# Editing a minibinder against the 16S rRNA methyltransferase RsmD

The target is 16S rRNA (guanine(966)-N(2))-methyltransferase RsmD, from unclassified bacteria.

Target sequence: MRIIAGQYKGRKLVTAKGEWLRPTSDRNREFIFSYLGALVREAAVLDLFAGTGGLGIEALSRGARSAVFVDHSLQAVELIRKNLVWVAQPTEVFRMEARSFLQKTATPVDLLFADPPYRFNAFDEIMRLIFIRRLLTEQGLLIYESGSRNPLPAVPGFYEKKQKGLGDTRVLFYGICYEQ

Starting minibinder: DEELERELRGMSPAEVEAIFMRLFKRVWGYKELRERRGLSDSERREFEKVKRVHKVAYKVFTDNEKRRMARQ

This is the structural model for those sequences.
Amino acid sequence: MRIIAGQYKGRKLVTAKGEWLRPTSDRNREFIFSYLGALVREAAVLDLFAGTGGLGIEALSRGARSAVFVDHSLQAVELIRKNLVWVAQPTEVFRMEARSFLQKTATPVDLLFADPPYRFNAFDEIMRLIFIRRLLTEQGLLIYESGSRNPLPAVPGFYEKKQKGLGDTRVLFYGICYEQ
Amino acid sequence: DEELERELRGMSPAEVEAIFMRLFKRVWGYKELRERRGLSDSERREFEKVKRVHKVAYKVFTDNEKRRMARQ
């Protein structure tokens, strides 16, 4: 798995056994950052189910200001830290369950990536936490990766800006609307 | 608005959520229409009314959700 573009282009990420065999992940990353374009520049980023940190690190490579990485797995946190050794921008890494992190953090972000593990079934809960606790800026986007057959209910406060099916997965882009 | 707020606070949290969701859709619809082609005078007046009601519903809905989350 390699960084696609930006100041870290071509750098190889350390991965767990088998994760480098996820071809749709590279395709999803290419699509995501093509869509985001200039929105990445100077963005504060949260990578909520970070894994190797690939999404957050790609954002940093393309000009994001900072990134926070969250994963409940010790193995993932160790990989993220290894993959951050050459990153110059401010970063933080938390070994925490996603909902617990969202309940405790106070810092809103401009880009929030969520690529939860297979069979994750708390979509509604994490979206409500983000909305109620104002964890996404008004101009921010939440990028959610889902199985292509997984139905996702409408959630208060969010609207879908874009969806793209990519094999067995799909990528959804949500905007947020607080009071107006 | 005080009268509307009292009415909403007398409803169940589920009823308030349903109302908030409908109002959110209307606000978003007007915002998209405005960007696509602008709004007529009547559409602009209706959008302002919907925004006012949505603001009150937002307050009650978010208060309900904060209470629910605090019980956990």
């Amino acid at each position: 798995m390699r960084i696609i573009a930006g100041q870290y282009k071509g750098r190889k990420l350390v991965t767990a056994k088998g994760e480098w065999l996820r071809p749709t992940s590279d395709r999803n990353r290419e699509f995501i950052f093509s869509y985001l374009g200039a929105l990445v520049r100077e963005a504060a980023v949260l990578d909520l189910f970070a894994g190797t940190g690939g999404l957050g690190i790609e954002a940093l490579s393309r000009g994001a200001r900072s990134a926070v990485f969250v994963d409940h797995s010790l193995q993932a946190v160790e990989l993220i830290r290894k993959n951050l050794v050459w990153v110059a921008q401010p970063t933080e890494v938390f070994r925490m369950e996603a909902r617990s992190f969202l309940q405790k953090t106070a810092t809103p972000v401009d880009l929030l990536f969520a690529d939860p593990p297979y069979r994750f079934n708390a979509f509604d809960e994490i979206m409500r936490l983000i909305f109620i606790r104002r964890l996404l800026t008004e101009q921010g986007l939440l990028i959610y990766e889902s199985g292509s057959r997984n139905p996702l209910p409408a959630v208060p406060g969010f609207y879908e800006k874009k969806q793209k099916g990519l094999g067995d997965t799909r990528v959804l882009f949500y905007g947020i609307c607080y009071e107006q | 608005d005080e009268e509307l707020e009292r009415e909403l606070r007398g409803m169940s949290p589920a009823e308030v959520e349903a109302i908030f969701m409908r109002l959110f859709k209307r606000v978003w619809g007007y915002k998209e229409l405005r960007e696509r082609r602008g709004l007529s005078d009547s559409e602009r007046r209706e959008f302002e009314k919907v925004k006012r009601v949505h603001k009150v519903a937002y307050k009650v809905f978010t208060d309900n959700e904060k209470r629910r989350m605090a019980r956990q």

All structures and binding effects here are model predictions, and experiments might show something different.

## Variant 1: E65K

The model suggests that E65K leaves affinity for the target much lower than before. In the starting design, E65 on the binder's third helix forms a salt bridge with the target's R128 and rests against its I132. The variant cannot be placed reliably on the target. Lysine reverses the charge, so a likely explanation is that attraction to R128 becomes repulsion.

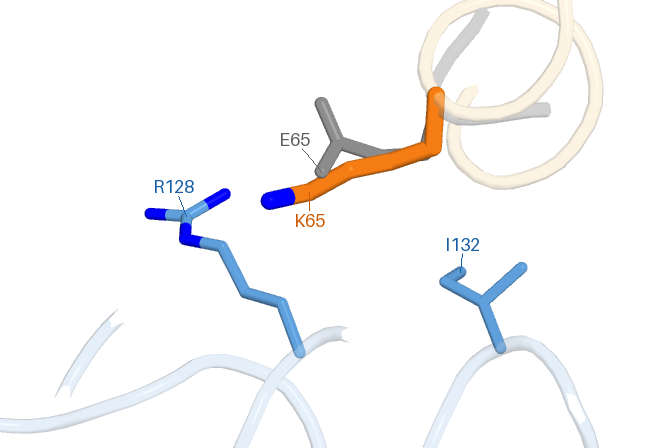
E65K laid onto the earlier design's pose near R128 and I132, with the old side chain gray, the new one orange and target residues blue. Here and below, any dashes link polar atoms that lie close in one sampled model; a bond that most other predictions lack is treated as absent in the text.

## Variant 2: Y58R

There is reason to expect that Y58R makes binding weaker. Y58, also on the third helix, lies against the target's F131, Y178 and E179 and hydrogen-bonds to its R134. Arginine still reaches F131 and Y178 and gains a hydrogen bond to the Y178 backbone. However, it loses the E179 contact and replaces the bond to R134 with a close approach of two positive charges, which probably outweighs the gain.

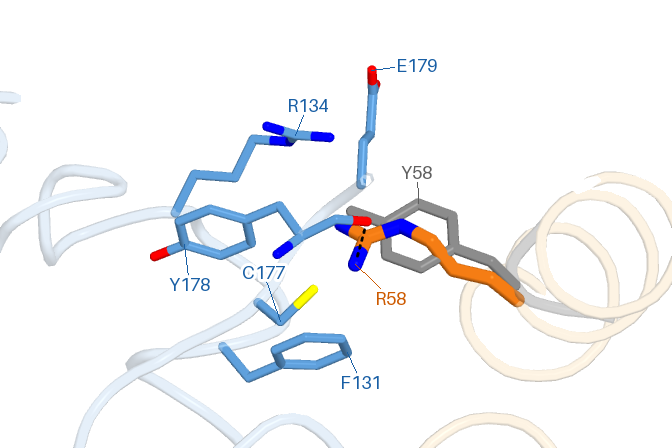
Y58R with target residues F131, R134, C177, Y178 and E179.

## Variant 3: E17Y

Within the binder, the E17Y change sharply decreases predicted affinity. E17, on the second helix, touches the target's P156 and makes a salt bridge with R128, the same arginine that the binder's E65 engages. A neutral tyrosine cannot supply that charge pairing, which may be why the model finds no dependable arrangement for the complex.

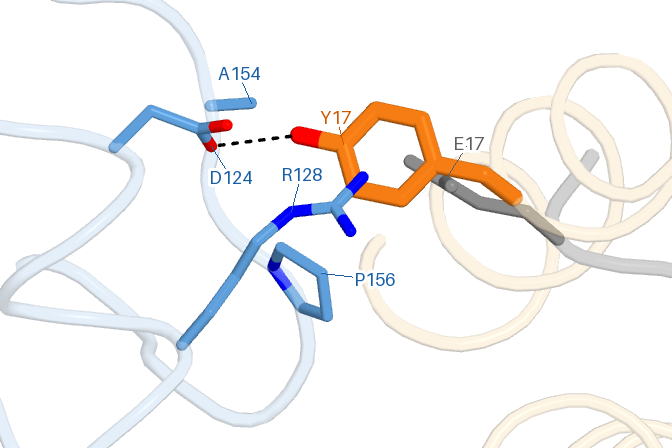
E17Y with target residues D124, R128, A154 and P156.

## Variant 4: E65D

E65D in the binder is expected to lower affinity substantially, and the binding geometry becomes uncertain. Aspartate keeps the negative charge but is one methylene shorter than glutamate. It may therefore struggle to reach the target's R128 while also covering I132. Charge alone does not appear to be enough here.

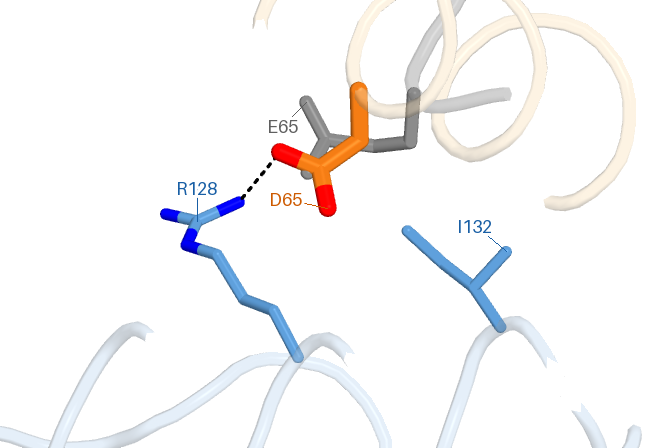
E65D laid onto the earlier design's pose, with target residues R128 and I132.

## Variant 5: F20M

Introducing F20M is predicted to lower binding. F20, on the binder's second helix, sits against the target's F131 and P156, whose rings make good partners for a flat aromatic side chain. Methionine is hydrophobic but flexible and has no ring, so it plausibly fits them less well. The modelled complex is too uncertain to show its contacts.

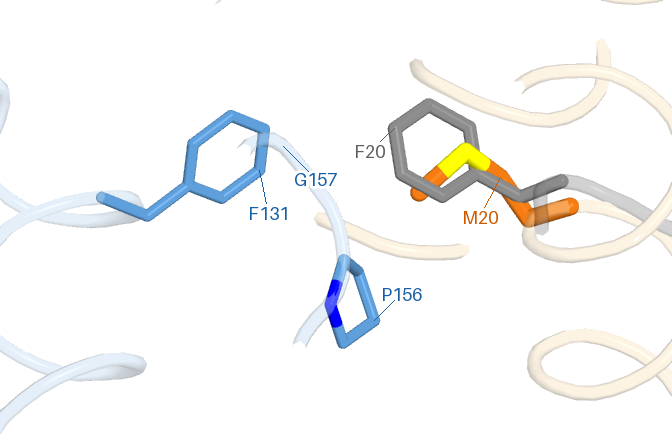
F20M with target residues F131, P156 and G157.

## Variant 6: K55R

The model suggests that K55R leaves affinity higher than before. K55, on the binder's third helix, only grazes the target's E179, and the arginine instead brushes Q180. The edit keeps the positive charge and spreads it over a broader group, but such marginal contacts do not explain the gain. This variant becomes the running best, and K55R is carried forward.

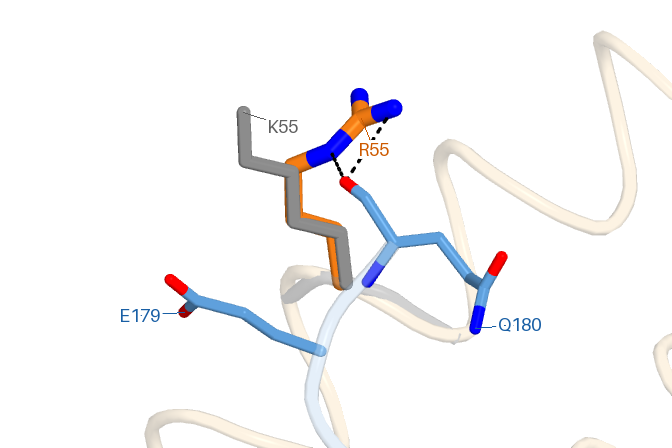
K55R with target residues E179 and Q180.

## Variant 7: F24Y+K51Y+Y58H

There is reason to expect that F24Y+K51Y+Y58H makes binding far weaker than in the running best. Before the edits, the binder's F24, on the second helix, contacts the target's G157, F158, Y159 and C177, while K51 on the third helix leans on Q180. The variant adds a hydroxyl at 24, swaps a flexible charged chain for a ring at 51, and shortens the side chain that reaches the target's R134 from 58. No trustworthy complex emerges, and the loss cannot be assigned to any one edit.

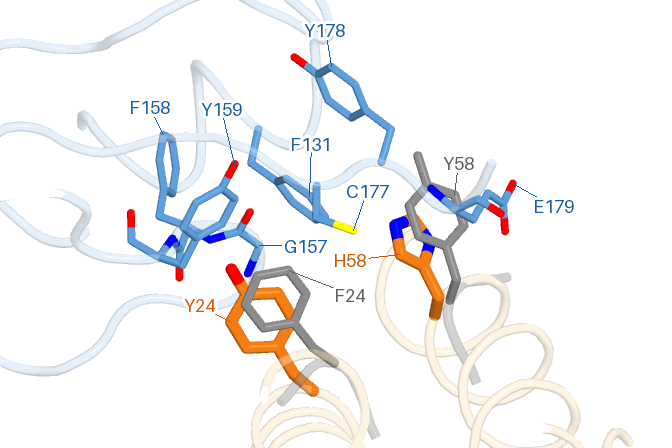
F24Y and Y58H with target residues F131, G157, F158, Y159, C177, Y178 and E179.

## Variant 8: F20N

Within the binder, the F20N change greatly decreases computed affinity, leaving its placement unresolved. Asparagine is small and polar, a poor match for the nonpolar rings of the target's F131 and P156. The drop is larger than with methionine, consistent with losing hydrophobic character as well as aromatic shape.

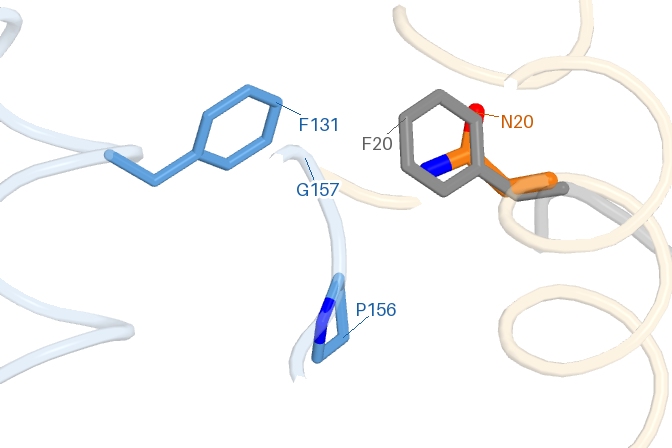
F20N laid onto the earlier design's pose, with target residues F131, P156 and G157.

## Variant 9: E17W

E17W in the binder is expected to lower affinity markedly. Tryptophan could in principle stack against the target's P156 or R128, but the model offers no convincing complex in which it does. As with tyrosine, a large ring seems unable to make up for the missing salt bridge.

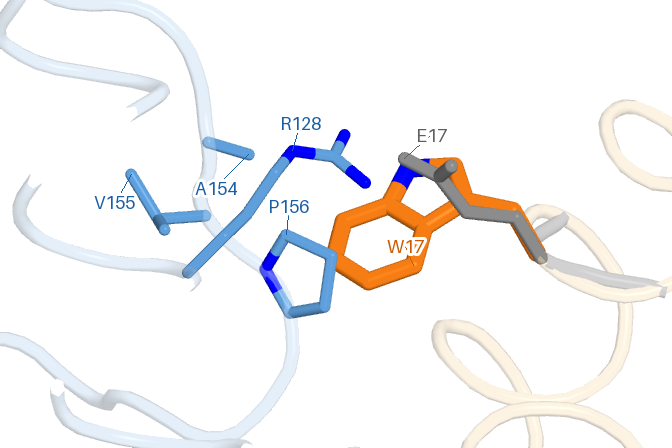
E17W laid onto the earlier design's pose, with target residues R128, A154, V155 and P156.

## Variant 10: F20L

Introducing F20L is predicted to lower binding steeply, and the resulting complex is unreliable. Leucine is hydrophobic and suits a helix, yet its branched end cannot present a flat face to the target's F131 and P156. Together with methionine and asparagine, it suggests that this position depends on phenylalanine's shape, beyond simply being nonpolar.

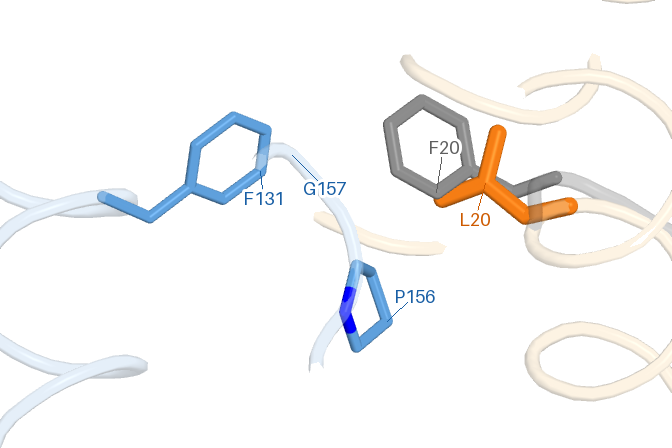
F20L with target residues F131, P156 and G157.

## Variant 11: E17I+F20T+Y58D

The model suggests that E17I+F20T+Y58D leaves affinity far below that of the running best. The edits remove an acidic partner of the target's R128 and both the rings that positions 20 and 58 set against its F131. Aspartate at 58 might complement the target's R134, but the binder's position is too doubtful to tell, and the individual effects cannot be separated.

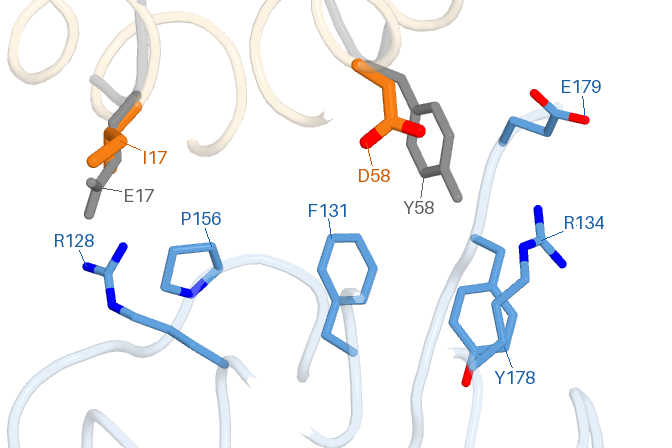
Y58D and E17I laid onto the earlier design's pose, with target residues R128, F131, R134, P156, Y178 and E179.

## Variant 12: F20I+Y58P+F61Y

There is reason to expect that F20I+Y58P+F61Y makes binding much weaker. F61, on the binder's third helix, shares the target's F131 and P156 with F20. Isoleucine removes one ring from this cluster, tyrosine adds a polar hydroxyl to the other, and proline at 58 gives up the hydrogen bond to R134 and may distort the helix. Any of these could contribute, and no credible binding mode remains to distinguish them.

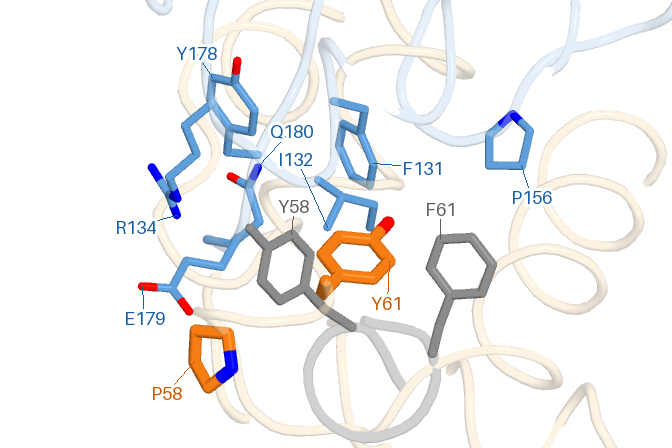
Y58P and F61Y laid onto the earlier design's pose, with target residues F131, I132, R134, P156, Y178, E179 and Q180.

## Variant 13: K31Q+F61L+E65H

Within the binder, the K31Q+F61L+E65H change strongly decreases predicted affinity. In the running best, K31 on the second helix hydrogen-bonds to the target's Q180. Glutamine could still form such a bond, whereas leucine loses the ring beside the target's F131 and histidine loses the negative charge beside R128. The new contacts cannot be read with confidence. The result fits the earlier sensitivity of position 65 without isolating it.

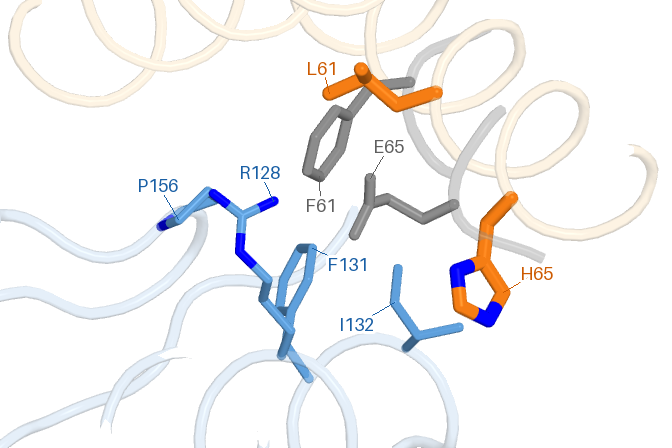
F61L and E65H laid onto the earlier design's pose, with target residues R128, F131, I132 and P156.

## Variant 14: E17R

E17R in the binder is expected to lower affinity considerably, with no well-defined complex. Arginine would put a positive charge where glutamate pairs with the target's R128. Repulsion may add to the damage, but neutral replacements also fare badly, so the lost salt bridge is the simplest shared explanation.

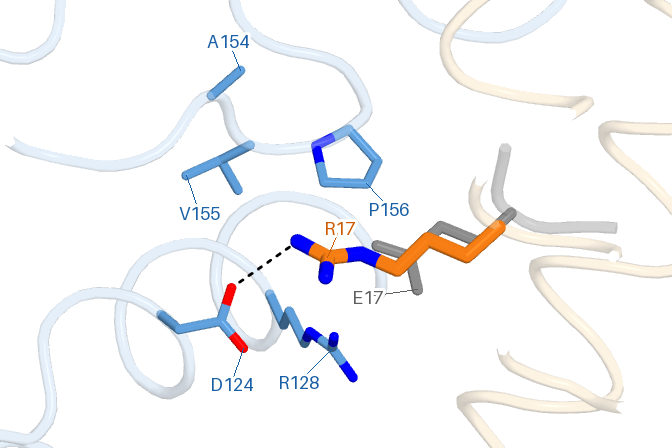
E17R with target residues D124, R128, A154, V155 and P156.

## Variant 15: E65Y

Introducing E65Y is predicted to lower binding by a wide margin, and the model cannot settle the binder's position. Tyrosine offers nonpolar surface for the target's I132 but no negative charge for R128. Alongside lysine and aspartate, this points to a need for both the charge and the reach of glutamate.

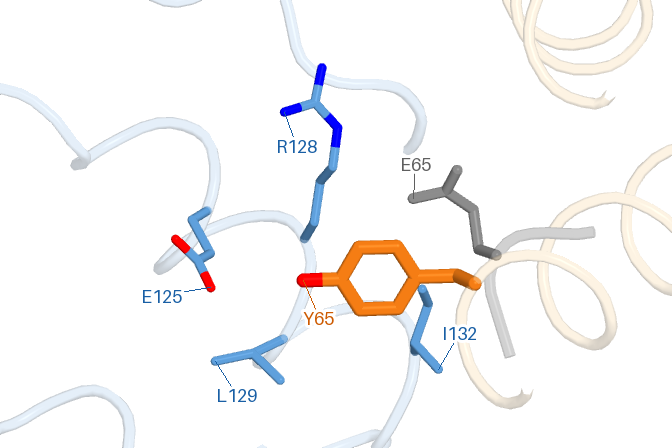
E65Y with target residues E125, R128, L129 and I132.

## Variant 16: F24G+T62V+M69L

The model suggests that F24G+T62V+M69L leaves affinity much higher than before. Glycine at 24 gives up phenylalanine's contacts with the target's G157, F158 and C177, and only skims Y159. Meanwhile the binder's W28, one helical turn away, keeps its contact with Y159 and gains the target's K161 and G175. Removing the neighboring ring may let the tryptophan settle more fully onto these strands.

On the third helix, valine at 62 keeps threonine's contact with the target's I132 while replacing a hydroxyl with a methyl group, a plausible improvement beside a nonpolar residue. Leucine at 69 retains methionine's contacts with L129 and I132 but no longer touches R128. The edits arrive together, so the gain belongs to the set, and all three are carried forward.

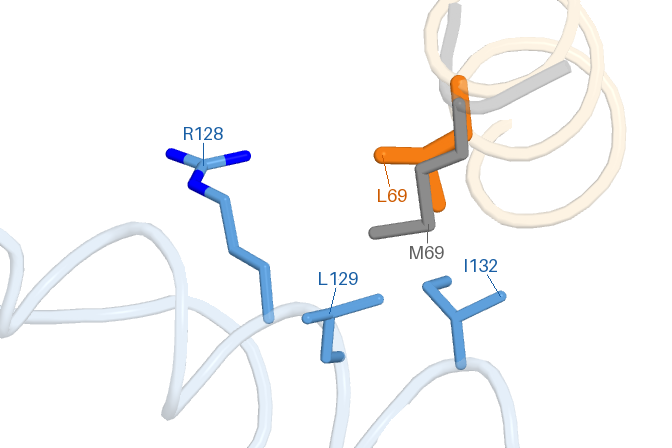
M69L with target residues R128, L129 and I132.

## The resulting design

The best design overall is variant 16, carrying F24G+K55R+T62V+M69L. It is predicted to bind far better than the starting design, with a confidently modelled interface.

Final sequence: DEELERELRGMSPAEVEAIFMRLGKRVWGYKELRERRGLSDSERREFEKVKRVHRVAYKVFVDNEKRRLARQ

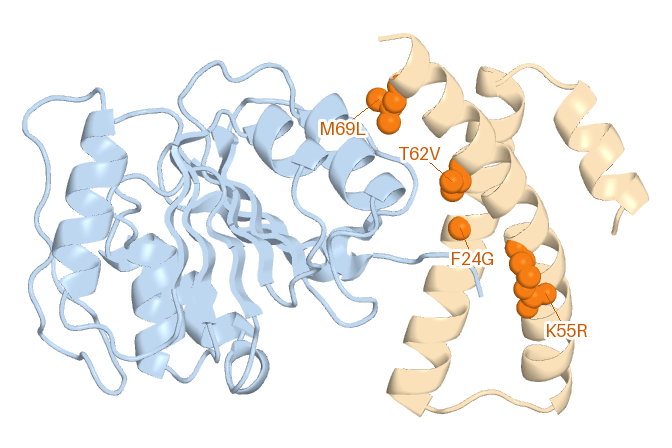
The whole final complex, with the target pale blue, the binder pale orange and side chains that differ from the start as orange spheres.

## What this target wants from a binder

The predictions favor glutamate at binder positions 17 and 65, both paired with the target's R128. They also favor an aromatic cluster around the target's F131: F20 and F61 share it and P156, while Y58 extends to Y178 and E179 and hydrogen-bonds to R134. The evidence is direct for F20 and Y58, and less so for F61, which changes only alongside other edits.

Around this core, the best prediction places nonpolar side chains on nonpolar target surface: M21 against A154, V155 and P156, V62 against I132, and L69 against L129 and I132. W28 covers the target's Y159, K161 and G175, and position 24 needs no large side chain in this combination. Arginine is favored over lysine at 55, for reasons the contacts leave open.

The predictions argue against neutralizing or reversing either glutamate, shortening the one at 65, replacing F20 with a nonaromatic residue, or putting a positive charge at 58 beside the target's R134.